Interviewer: The target is acyl carrier protein from Exiguobacterium sp.: MTKEQILVDVQEAVAEKLGKDVSEITAEKSFKDDLGADSLEVMEMVMDLEDKFDITIEDEDAEKLATVGDVVAYIETKL

The starting minibinder is: SEEEDAGLPPGSPALRRRKLFRKYLRRFIRLSKFSTKQTHEFIAAVRAGDREEARENLDEIIRVHNEMGEMLIIIANL

The predicted pose of the binder on its target:
């Protein structure tokens, strides 16, 4: 998958989980600081992304995923 | 584990069930660790008299326990 395709899929998952428009979900956005997610919502989103991309995101790695761009870059390394 | 998987044909129903079992067990454990942390934060908020923080922690604890229950139901039906 291309990085752009990964971004689109991540945007859809994040928008659905947090109840936001896809247009609000840009790479610079922090899940907690900019998108208002709490810790459980971030954890749920990580699990949704594991299902969407058929990957495993280790707990240690998940804790480091602060922004949408962090997630896109991480998923790219796992595909 | 990969050793357990090695004894099963690729793509078999048994291998798929085993992989799903491990996936949902891992998620249950992850949620359980979060619940323990949130419980400690809830107790601390109660002791500090911070009723709003305590309520927020309690709401998260309830949600995570519902998710834990869902993981167990999935596991039981594999």
């Amino acid at each position: 998958m291309t990085k752009e395709q990964i971004l689109v899929d991540v945007q859809e998952a994040v928008a659905e989980k947090l109840g936001k428009d896809v247009s609000e979900i840009t790479a610079e956005k922090s899940f907690k600081d900019d998108l208002g997610a709490d810790s459980l919502e971030v954890m749920e989103m990580v699990m949704d992304l594991e299902d969407k991309f058929d990957i495993t995101i280790e707990d240690e790695d998940a804790e480091k995923l602060a922004t949408v761009g962090d997630v896109v870059a991480y998923i790219e390394t796992k595909l | 584990s990969e050793e357990e998987d090695a004894g099963l044909p690729p793509g078999s129903p048994a291998l798929r069930r085993r992989k799903l079992f491990r996936k949902y067990l891992r998620r249950f454990i992850r949620l359980s660790k979060f619940s323990t942390k949130q419980t400690h934060e809830f107790i601390a908020a109660v002791r500090a008299g911070d009723r709003e923080e305590a309520r927020e922690n309690l709401d998260e604890i309830i949600r995570v326990h519902n998710e834990m229950g869902e993981m167990l139901i999935i596991i039981a039906n594999l």

Every structure and binding outcome discussed here is computed, not measured.

How does the binder fare with R30K and F34L together?

Designer: It probably falls far short of the start. In binder helix 2, R30 forms salt bridges with target E50 and D59, while F34 rests against target S39, L40 and M43. With both changed, no reliable binding pose emerges, and this step cannot divide the blame.

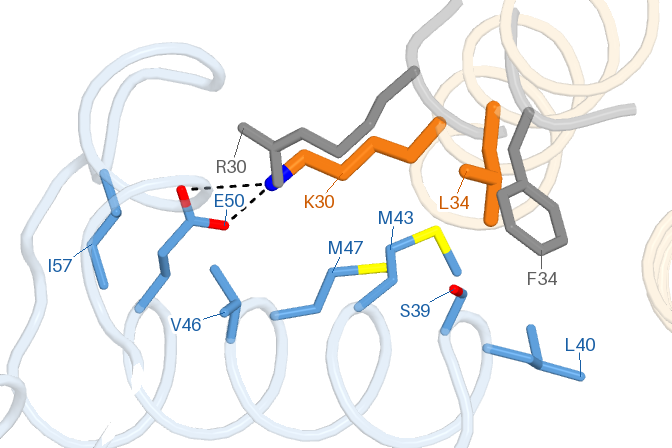
R30K and F34L, with old side chains gray, new ones orange, and target residues including L40, M43 and E50 blue. Only one of the repeated predictions is pictured each time, with dashes for its possible hydrogen bonds; only those that persist from model to model count as bonds in the text.

Interviewer: Does R30M alone reduce affinity?

Designer: Yes, predicted affinity drops sharply, and the binder has no convincing placement. Methionine cannot replace arginine's salt bridges or its hydrogen bond to the target's I57 backbone, so those polar contacts likely matter.

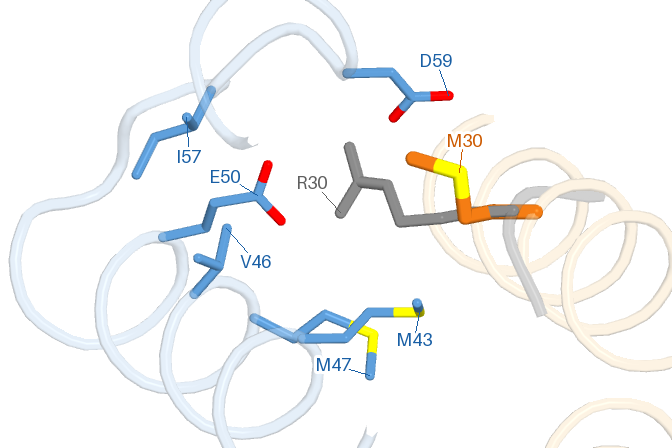
R30M overlaid on the earlier pose, near target M43, E50, I57 and D59.

Interviewer: What does F34S do to affinity?

Designer: It lowers predicted affinity greatly, leaving the pose uncertain. Small, polar serine presumably cannot cover target L40 and M43 as the phenyl ring does.

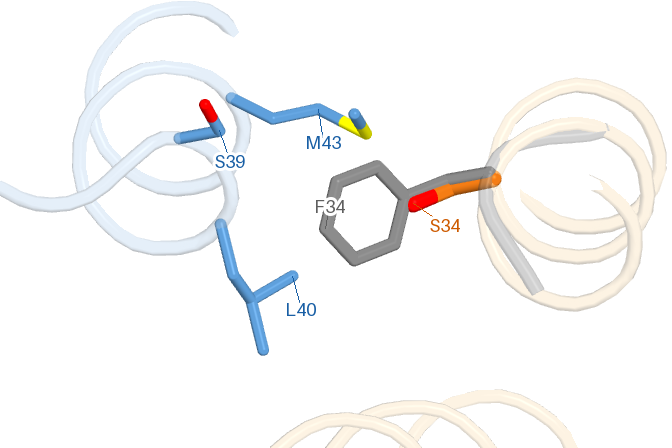
F34S overlaid on the earlier pose, beside target S39, L40 and M43.

Interviewer: Will the target be bound less tightly after E67S?

Designer: No, more tightly, by prediction. E67, in binder helix 3, puts a negative charge against target E44. Serine offers a hydrogen bond instead, probably relieving repulsion. This becomes the current lead.

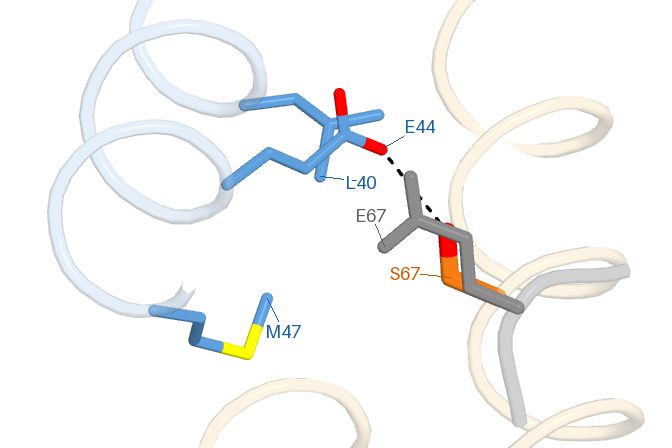
E67S with target L40, E44 and M47.

Interviewer: How does E60D compare with the current lead?

Designer: It probably matches it, and is not kept. The shorter acid in helix 3 loses glutamate's packing and backbone hydrogen bond with target L40, yet still sits near the like charge of target D38.

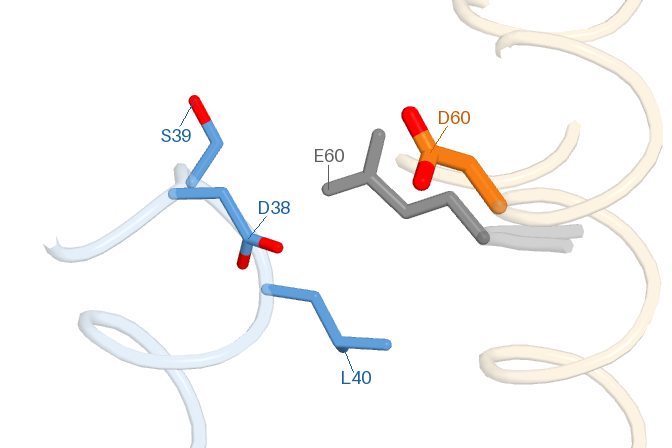
E60D beside target D38, S39 and L40.

Interviewer: Does R27I weaken binding?

Designer: Yes, computed affinity falls steeply. R27, in helix 2, pairs with target E50 and D51, lies against target M47 and hydrogen-bonds to its backbone. Isoleucine cannot supply those polar contacts, and the complex has no dependable pose.

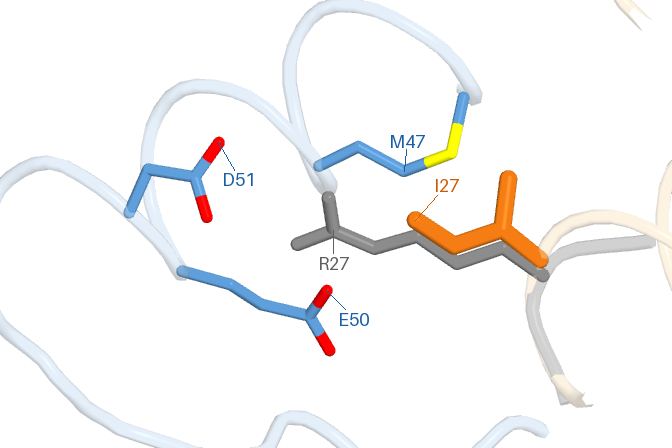
R27I overlaid on the earlier pose, near target M47, E50 and D51.

Interviewer: What effect does E60L have on affinity?

Designer: It raises predicted affinity. Leucine nestles against target D38 without the negative charge that both glutamate and aspartate bring, which plausibly explains the gain. L60 joins S67 in the current lead.

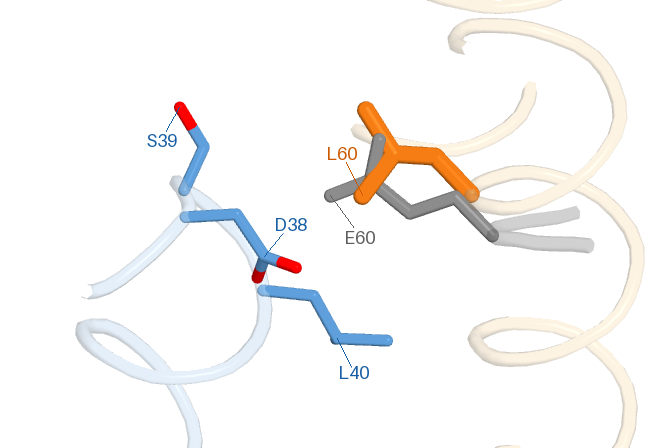
E60L beside target D38, S39 and L40.

Interviewer: Will R27N loosen the binder's hold?

Designer: No, it is expected to hold about equally, and R27 stays. Asparagine keeps contact with target M47 but loses the salt bridges. Binder L31 now meets M47, and binder R26 reaches the target's I57 backbone, perhaps compensating. Charge here thus seems dispensable, at least with L60 present; isoleucine may suffer from its branched, nonpolar shape.

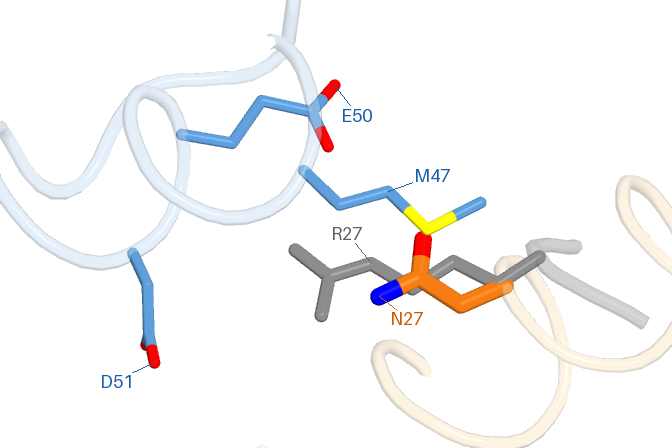
R27N with target M47, E50 and D51.

Interviewer: How does L31Y measure up?

Designer: It probably outperforms the current lead, and is carried forward. Leucine, in helix 2, only grazes target L40, M43 and M47. Tyrosine lies against all of them and hydrogen-bonds to target E44, apparently filling underused space on a hydrophobic patch with an acidic edge.

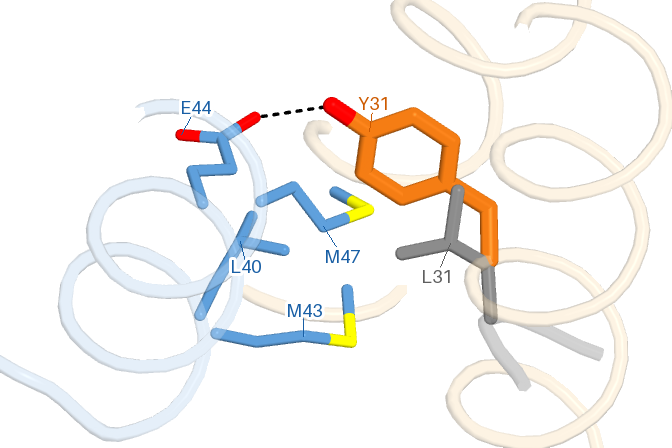
L31Y with target L40, M43, E44 and M47.

Interviewer: Does V64R cost affinity?

Designer: Yes, a great deal in the prediction. Valine, in helix 3, sits against target L40. Arginine hardly reaches it, and binder R26 loses its hydrogen bond to target I57. A long, charged side chain may fit poorly here, though the contacts scarcely explain so large a drop.

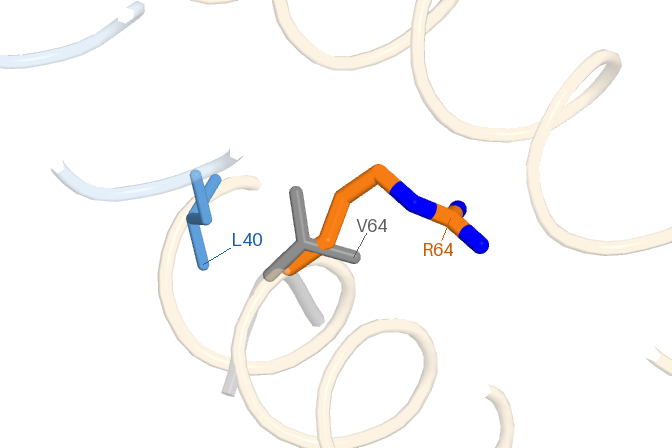
V64R beside target L40.

Interviewer: What do R30K and V64A together do to affinity?

Designer: They raise modelled affinity, and both enter the current lead. K30 keeps contact with target M47 and the salt bridge to target D59, but lets go of E50 and I57. A64 only brushes target L40. These losses do not explain the gain, and neither change can be credited alone.

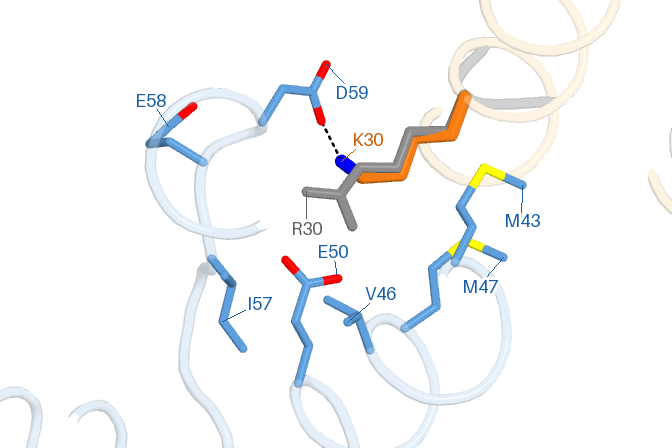
R30K with target residues including M47, E50, I57 and D59.

Interviewer: Will the target be held less tightly after R63H?

Designer: Yes, less tightly, as modelled. In helix 3, histidine preserves packing against target L40 but loses arginine's salt bridge to target D38, probably because it is shorter and mostly neutral. Binder R27 also loses its pairing with target D48.

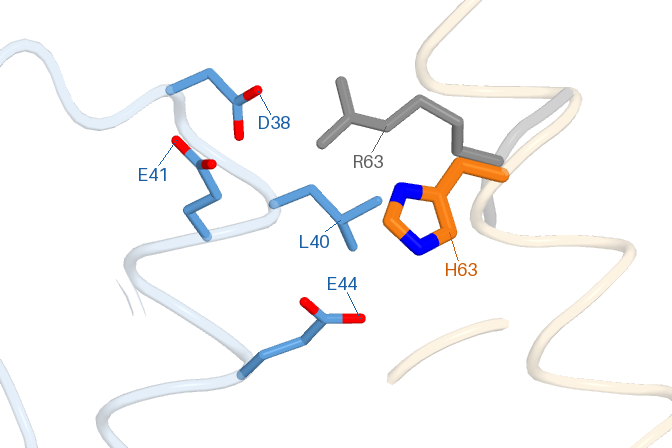
R63H near target D38, L40, E41 and E44.

Interviewer: How does K23R compare with the current lead?

Designer: It probably performs about the same, so K23 stays. Either residue at this helix 2 position forms a salt bridge with target D51, and arginine's extra packing brings no evident benefit.

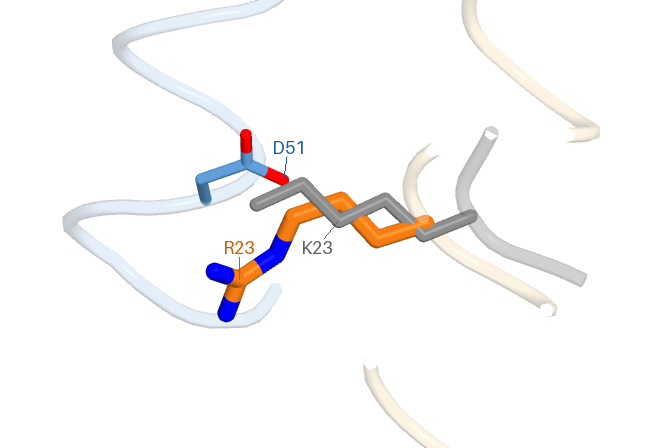
K23R beside target D51.

Interviewer: Does Y31I reduce affinity?

Designer: Yes, predicted affinity decreases. Isoleucine still touches target M43 and M47 but gives up L40 and E44. Binder S67 regains a hydrogen bond to target E44, and binder K30 pairs with target E50, but these apparently cannot replace tyrosine's reach and hydroxyl.

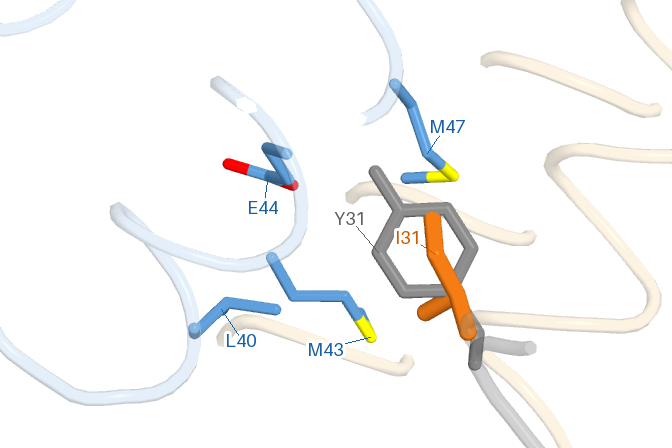
Y31I with target L40, M43, E44 and M47.

Interviewer: What happens to affinity with R26H and I29T?

Designer: Nothing meaningful; computed affinity holds steady, and neither helix 2 change is kept. Histidine trades the salt bridge with target E50 for a hydrogen bond and loses the bond to the target's I57 backbone. Binder position 29 makes no consistent target contact either way.

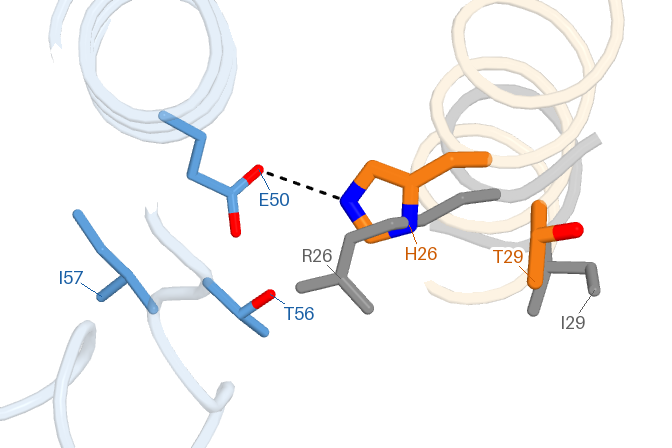
R26H and I29T with target E50, T56 and I57.

Interviewer: Will binding be looser after K30F?

Designer: Yes, it is predicted to be looser. Phenylalanine lies against target M43 and M47 but forfeits the salt bridge to target D59, which binder K33 picks up. Binder Y31 also loses contact with target M43. As with methionine, the result suggests that position 30 is better served by a positive charge.

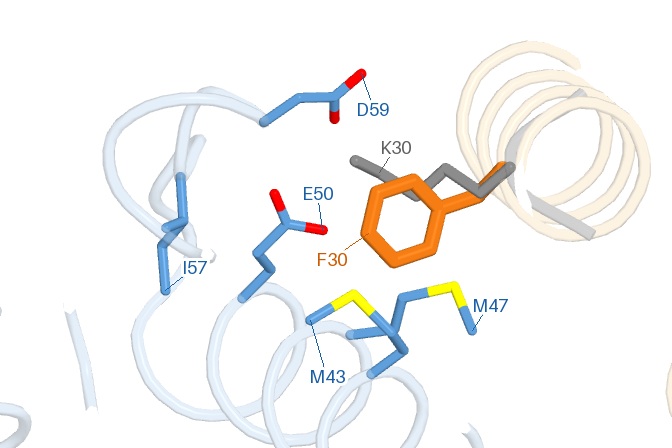
K30F near target M43, M47, E50 and D59.

Interviewer: Which design comes out best overall?

Designer: The one carrying R30K, L31Y, E60L, V64A and E67S, which is predicted to bind far better than the start, with a confidently modelled interface.

Its sequence is: SEEEDAGLPPGSPALRRRKLFRKYLRRFIKYSKFSTKQTHEFIAAVRAGDREEARENLDLIIRAHNSMGEMLIIIANL

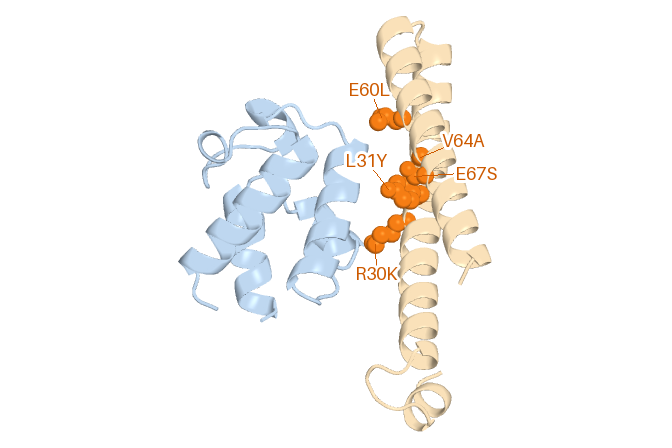
The whole final complex, with the target pale blue, the binder pale orange and side chains that differ from the start as orange spheres.

Interviewer: What does this target want from a binder?

Designer: The predictions favor aromatic cover for the target's hydrophobic L40, M43 and M47, supplied by binder F34 and Y31, with tyrosine also hydrogen-bonding to target E44. Around that patch they favor positive side chains facing acids, especially lysine or arginine at binder position 30 for target D59, and binder R63 for target D38. Binder K23, R26 and R27 engage the target's acidic stretch of D48, E50 and D51, and tolerate the polar replacements tried.

On binder helix 3, they prefer uncharged residues at 60 and 67, such as leucine and serine, and a small one at 64. They disfavor acids facing target D38 or E44 and, on the binder, nonpolar residues at 30, isoleucine at 27, arginine at 64, and trading either aromatic ring for a smaller side chain.